# Tuning a nanobody against a bacterial PhoU domain protein

The starting design is a nanobody that sits against helices of a bacterial PhoU domain-containing protein, reaching them with all three CDR loops. Every structure and binding outcome here comes from computation rather than experiment.

Target sequence: MLNKLPLLKPLIDIPRMSELAQSMVKDALDAFVRRDVDLARDVGQRDEELDLLRDQIFRELLTYMHAPSIGPDTIDRGIYLILVSRHLERIGDHASNIAENVAFLVEGRIVRHQKEEWWEEKDS

Starting nanobody: EVKLVESGGGLVQPGGSLRLSCAASGSTVRFFPMGWYRQTPGKQRDLVADILISGIASYGDSVKGRFTISRDNTKNTVYLQMNSLKPEDTAVYYCYGEDKSHNNYWGQGTQVTVSS

Numbering is sequential along each chain, with no antibody scheme, and all mutations are in the nanobody.

In CDR1, F32 rests on target E49, L52 and L53. In CDR2, D50 forms salt bridges with target K9 and R16. Nanobody L52, I56 and S58 also meet that arginine, while I53 and S54 hydrogen-bond to target E49. In CDR3, K100 pairs with target E48, and H102 lies against target D55 and R59.

## The surface around target R16 and E49

What happens with F to W at position 32, I to Y at 51 and S to A at 54?

Prediction: The modelled interaction gets weaker. Alanine lacks the hydroxyl that nanobody S54 offers target E49, and the larger rings may crowd their surroundings. The variant cannot be placed reliably, so these explanations are inferences.

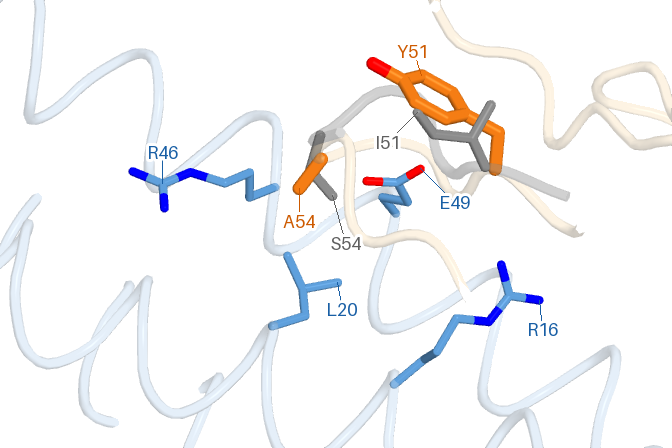
S to A at 54 and I to Y at 51 are overlaid on the earlier pose, with old side chains gray, new ones orange and target R16, L20, R46 and E49 blue. Here and below, any dashes link polar atoms that lie close in one sampled model; the discussion ignores those that don't recur across predictions.

What about I to M at position 51, I to R at 56 and S to R at 58?

Prediction: This set is expected to hurt. Nanobody I56 and S58 both lay against target R16, so arginines there could bring charge repulsion. No dependable structure emerges to confirm it.

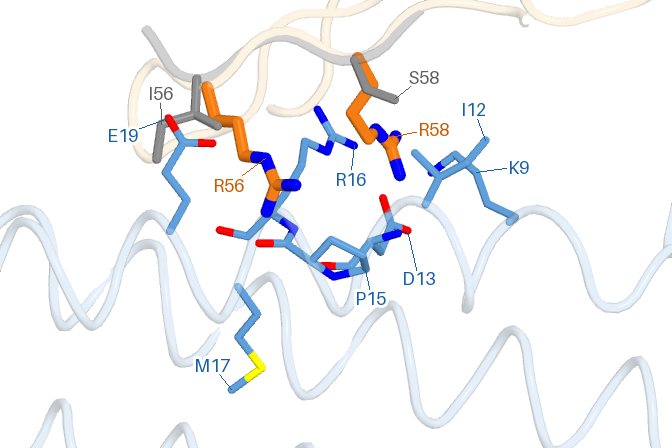
I to R at 56 and S to R at 58 are overlaid on the earlier pose near target I12, R16 and E19.

How do F to W at position 32, S to N at 54 and K to T at 100 fare?

Prediction: They are computed to be unfavorable, and the binding geometry becomes uncertain. Threonine cannot replace the salt bridge from nanobody K100 to target E48, though either of the other mutations could also contribute.

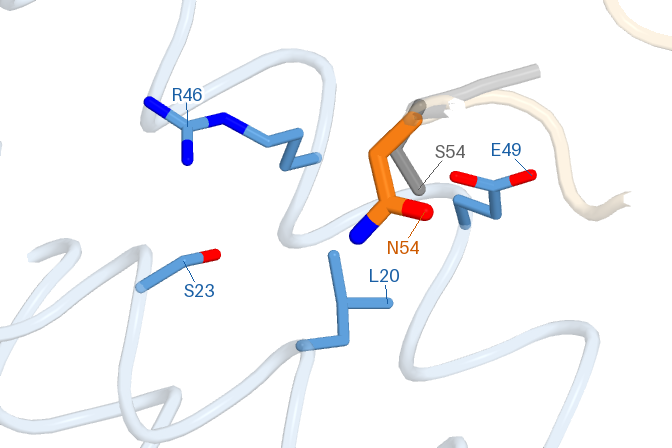
S to N at 54 is overlaid on the earlier pose beside target L20, S23, R46 and E49.

What follows from F to N at position 32, S to N at 54 and S to E at 58?

Prediction: The variant is predicted to destabilize the complex and has no clear placement. Small, polar asparagine probably covers target L52 and L53 less well than phenylalanine did. Any attraction between the new glutamate and target R16 is not enough to rescue the set.

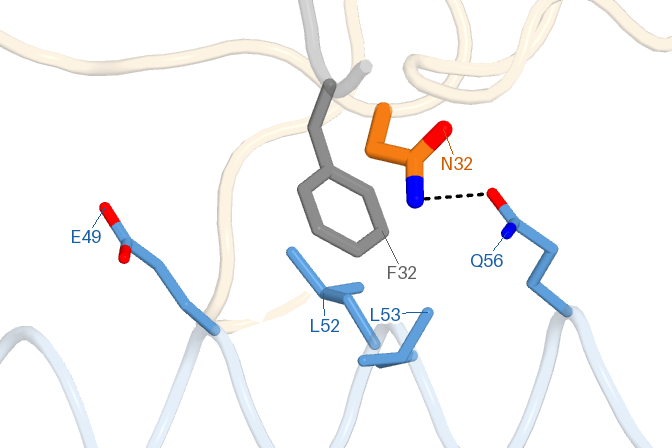
F to N at 32 is shown with target E49, L52, L53 and Q56.

And F to V at position 32, I to H at 53 and I to T at 56?

Prediction: Weaker binding is expected. The new contacts are uncertain, but shrinking nanobody F32 and I56 plausibly takes away nonpolar contact with target L52, L53 and L20.

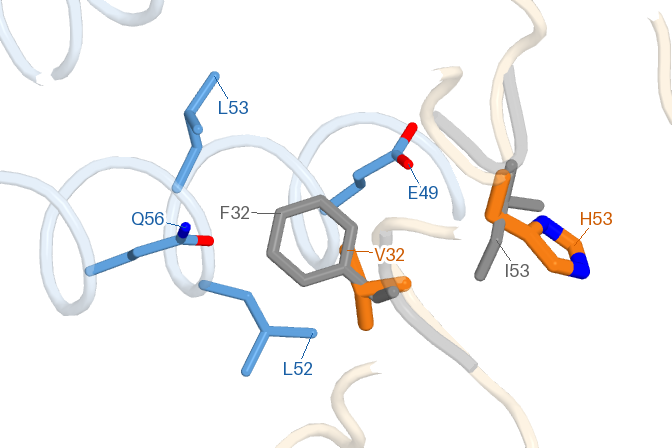
F to V at 32 and I to H at 53 are overlaid on the earlier pose near target E49, L52, L53 and Q56.

What does D to P at position 50 do alone?

Prediction: It is predicted to weaken binding, leaving no trustworthy pose. Proline removes the negative charge that paired with target K9 and R16. It may also distort the nanobody's backbone, and this variant cannot separate those effects.

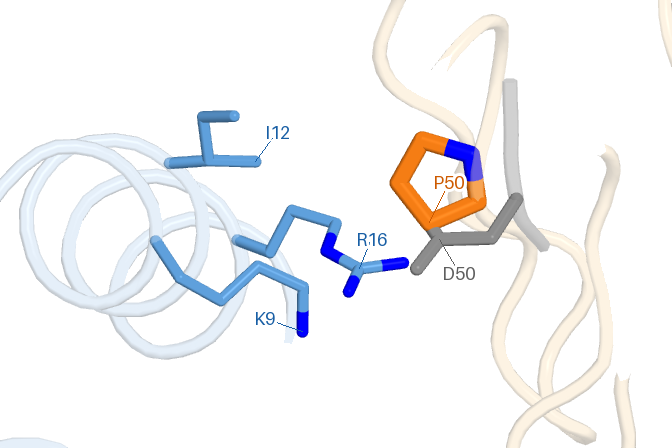
D to P at 50 is overlaid on the earlier pose beside target K9, I12 and R16.

What comes of L to I at position 52, I to V at 53 and A to S at 57?

Prediction: The modelled interaction is about unchanged, so the starting sequence remains the working design. Nanobody V53 keeps the backbone hydrogen bond to target E49, as suits a bond that needs no particular side chain. Nanobody residues 52 and 58 stop resting on target R16, with no evident net cost.

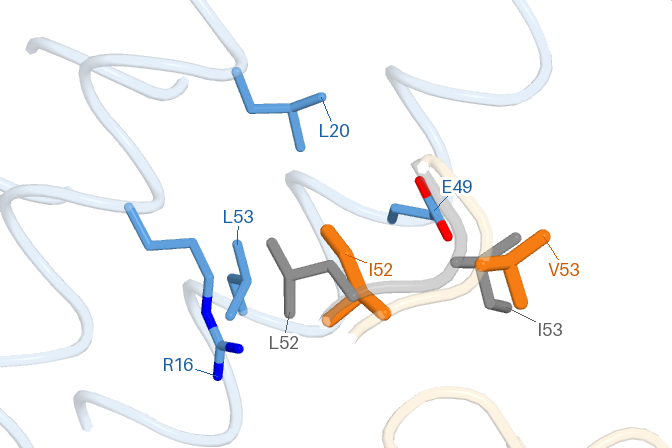
L to I at 52 and I to V at 53 are shown with target R16, L20, E49 and L53.

## The edge at target R59 and the neighboring center

What is the effect of N to H at position 104?

Prediction: This mutation is computed to be favorable and joins the working design. The asparagine had no steady target contact, and the histidine only grazes target R59. So faint a contact does not really explain the gain.

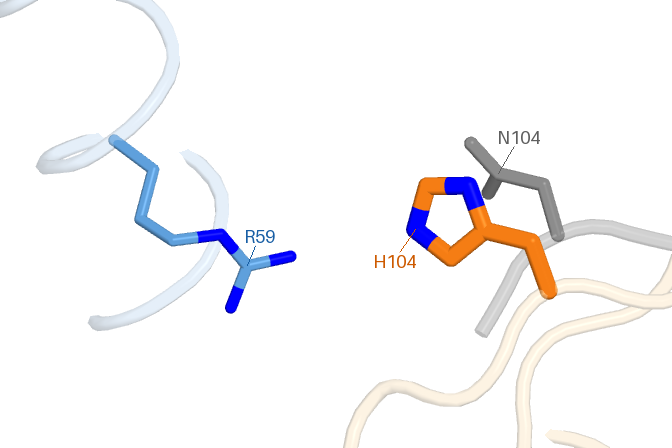
N to H at 104 is shown beside target R59.

How does the complex respond to D to E at position 50, L to W at 52 and I to L at 53?

Prediction: The modelled interaction weakens, and the pose is unresolved. Glutamate keeps the charge facing target K9 and R16 but reaches farther. Tryptophan may be too bulky for the space that leucine filled between target R16 and E49.

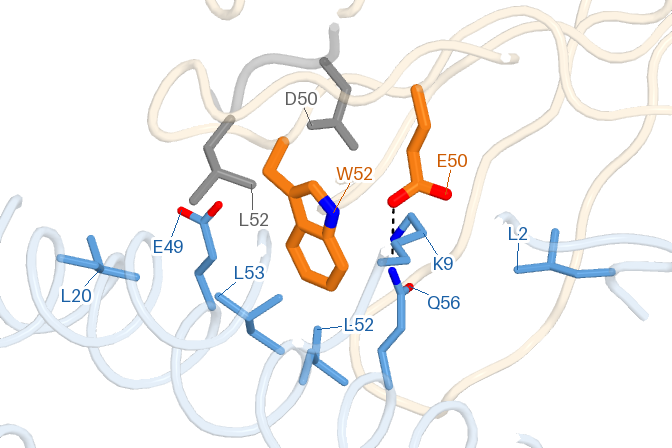
L to W at 52 and D to E at 50 are shown with target residues including K9, L20, E49 and L53.

What about F to E at position 32, Y to V at 59 and H to L at 102?

Prediction: These are expected to hurt badly, and no reliable structure results. Glutamate would put a negative charge by target E49 and the leucines that nanobody F32 covered. Leucine lacks the polar ring of nanobody H102, which hydrogen-bonds to target R59 in the working design. Nanobody Y59 only brushed target I12.

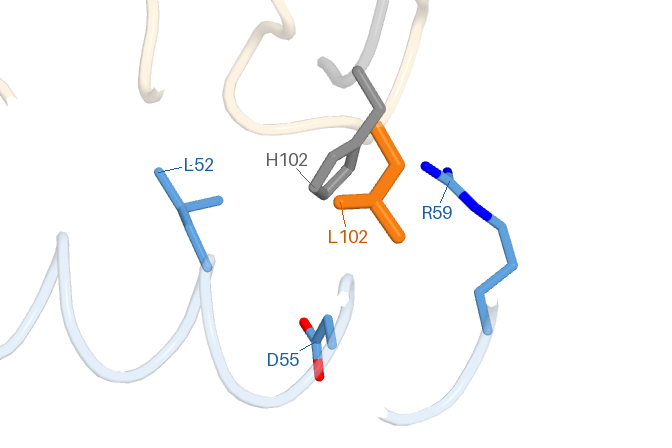
H to L at 102 is shown with target L52, D55 and R59.

What happens with F to Y at position 32, P to I at 33 and E to R at 98?

Prediction: The set is predicted to strengthen binding greatly, and all three mutations are carried forward. Nanobody Y32 keeps a ring on target L52 and adds a hydrogen bond to target Q56, while I33 makes only glancing contacts.

Nanobody E98 had a salt bridge with target R59. The new arginine pairs with target E60 instead and lies against Q56, although it sits near the like charge of R59. Elsewhere, nanobody L52 gains contact with target L53, and nanobody H102 reaches target Q56 but loses its hydrogen bond to R59. The new polar pairings may outweigh the costs, but no single mutation can take the credit.

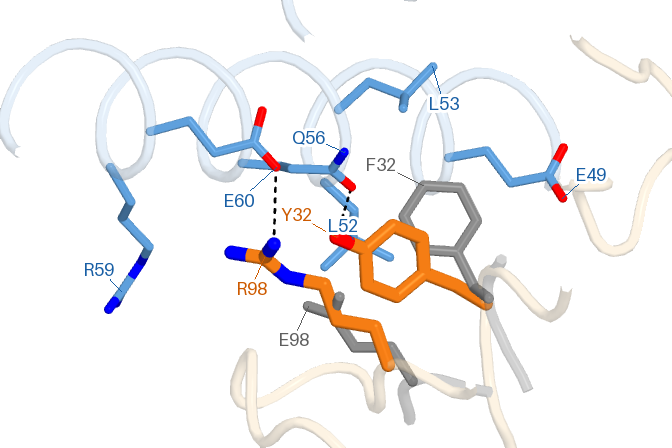
F to Y at 32 and E to R at 98 are shown with target residues including L52, Q56, R59 and E60.

## The CDR loops across both helices

How do I to G at position 53, I to H at 56 and H to F at 102 fare?

Prediction: Together they are predicted to stabilize the complex, and they enter the working design. Nanobody H56 still rests on target R16 and L20 and adds hydrogen bonds to R16 and E19, a plausible source of the gain. Glycine preserves the backbone bond to target E49, and phenylalanine covers target L52, D55, Q56 and R59 as histidine did. Nanobody R98 also loses its contact with target Q56 and its close approach to R59, which may ease repulsion.

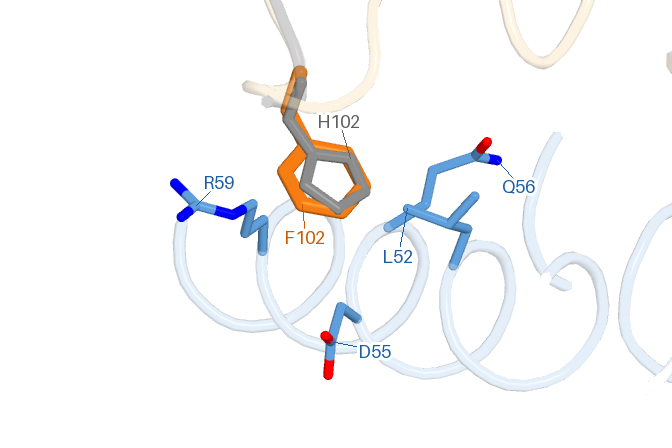
H to F at 102 is shown with target L52, D55, Q56 and R59.

What follows from Y to P at position 32, D to P at 50 and K to Y at 100?

Prediction: The modelled interaction gets much weaker, with no settled pose. The variant gives up the ring that met target L52 and Q56, along with the charges that paired with target K9, R16 and E48. The prolines may strain the backbone as well.

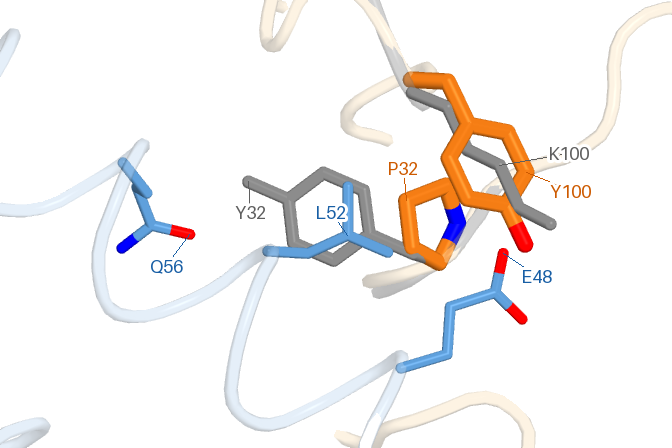
K to Y at 100 and Y to P at 32 are overlaid on the earlier pose near target E48, L52 and Q56.

And Y to F at position 32, I to V at 33 and S to G at 54?

Prediction: This combination is computed to be unfavorable. Nanobody F32 still touches target L52 and Q56, G54 keeps its backbone bond to target E49, and V33 makes little contact. The side-chain hydrogen bonds from positions 32 and 54 vanish, however. That suggests one or both hydroxyls matter, even though nanobody R98 picks up a hydrogen bond to target Q56.

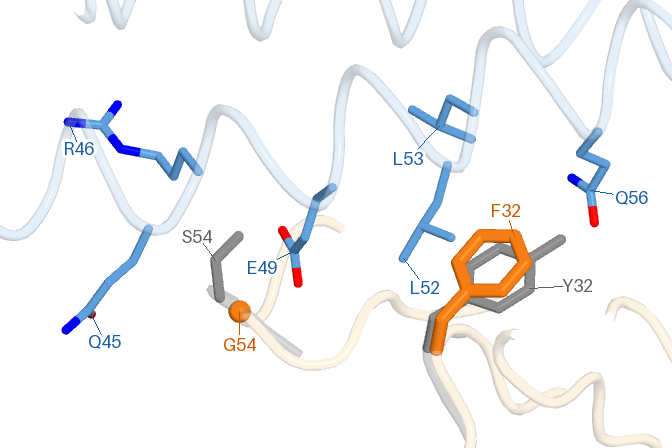
Y to F at 32 and S to G at 54 are shown with target residues including R46, E49, L52 and Q56.

What comes of D to N at position 50, L to R at 52 and R to K at 98?

Prediction: A large loss of binding strength is expected. The geometry is uncertain, but neutralizing nanobody D50 while adding an arginine beside target R16 would plausibly turn attraction into repulsion. Lysine at least retains the charge that paired with target E60.

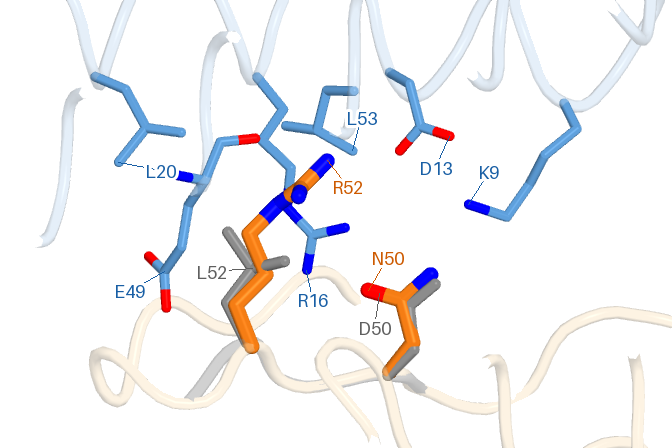
L to R at 52 and D to N at 50 are overlaid on the earlier pose near target K9, D13, R16 and E49.

What is the effect of V to D at position 29, L to S at 52 and S to I at 58?

Prediction: The variant is predicted to destabilize the complex severely and cannot be positioned with confidence. Serine is probably too small to span target R16, E49 and L53 as leucine did. Isoleucine cannot supply the hydrogen bond that nanobody S58 makes to target R16 in the working design. Nanobody V29 had no lasting contact, so its role is unclear.

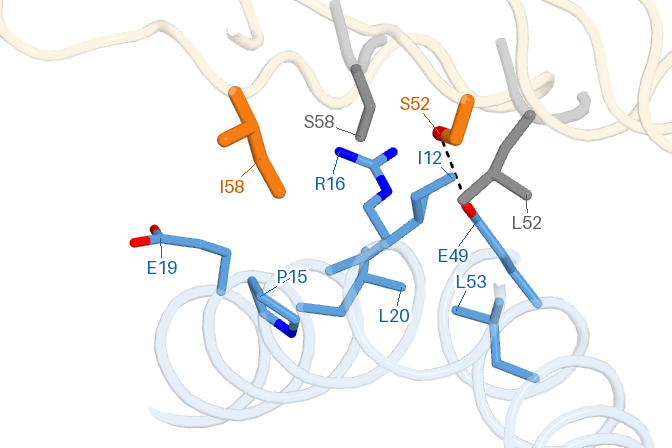
L to S at 52 and S to I at 58 are shown with target residues including R16, L20, E49 and L53.

## The whole interface

The best design overall carries Y32, I33, G53, H56, R98, F102 and H104. It is predicted to bind far more strongly than the starting nanobody, and its interface is modelled with confidence. Framework residues Q44 and L47 also touch target M1 and I12, respectively.

Final nanobody: EVKLVESGGGLVQPGGSLRLSCAASGSTVRFYIMGWYRQTPGKQRDLVADILGSGHASYGDSVKGRFTISRDNTKNTVYLQMNSLKPEDTAVYYCYGRDKSFNHYWGQGTQVTVSS

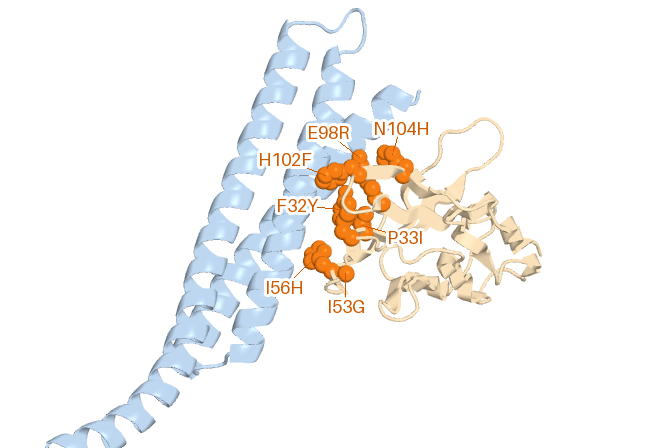
The final complex is shown with the target pale blue, the nanobody pale orange and the side chains that differ from the start as orange spheres.

The predictions favor a binder that matches this target's mixed charges locally: aspartate at 50 for target K9 and R16, arginine at 98 for target E60, and lysine at 100 for target E48. Over target L52, L53 and Q56, they favor nonpolar bulk, with tyrosine at 32, a leucine-sized residue at 52 and a ring at 102. Hydrogen-bonding side chains complete the fit, with serine at 54 for target E49, histidine at 56 for target R16 and E19, and serine at 58 for target R16. Nanobody position 53 works through its backbone and accepts smaller residues, while histidine at 104 is expected to help for unclear reasons.

The predictions disfavor proline at 50. They also disfavor variants that put positive charge next to target R16, remove the ring at 32, greatly change the size of residue 52 or drop the hydroxyl at 54, although each of these lessons rests on mutations made in combination.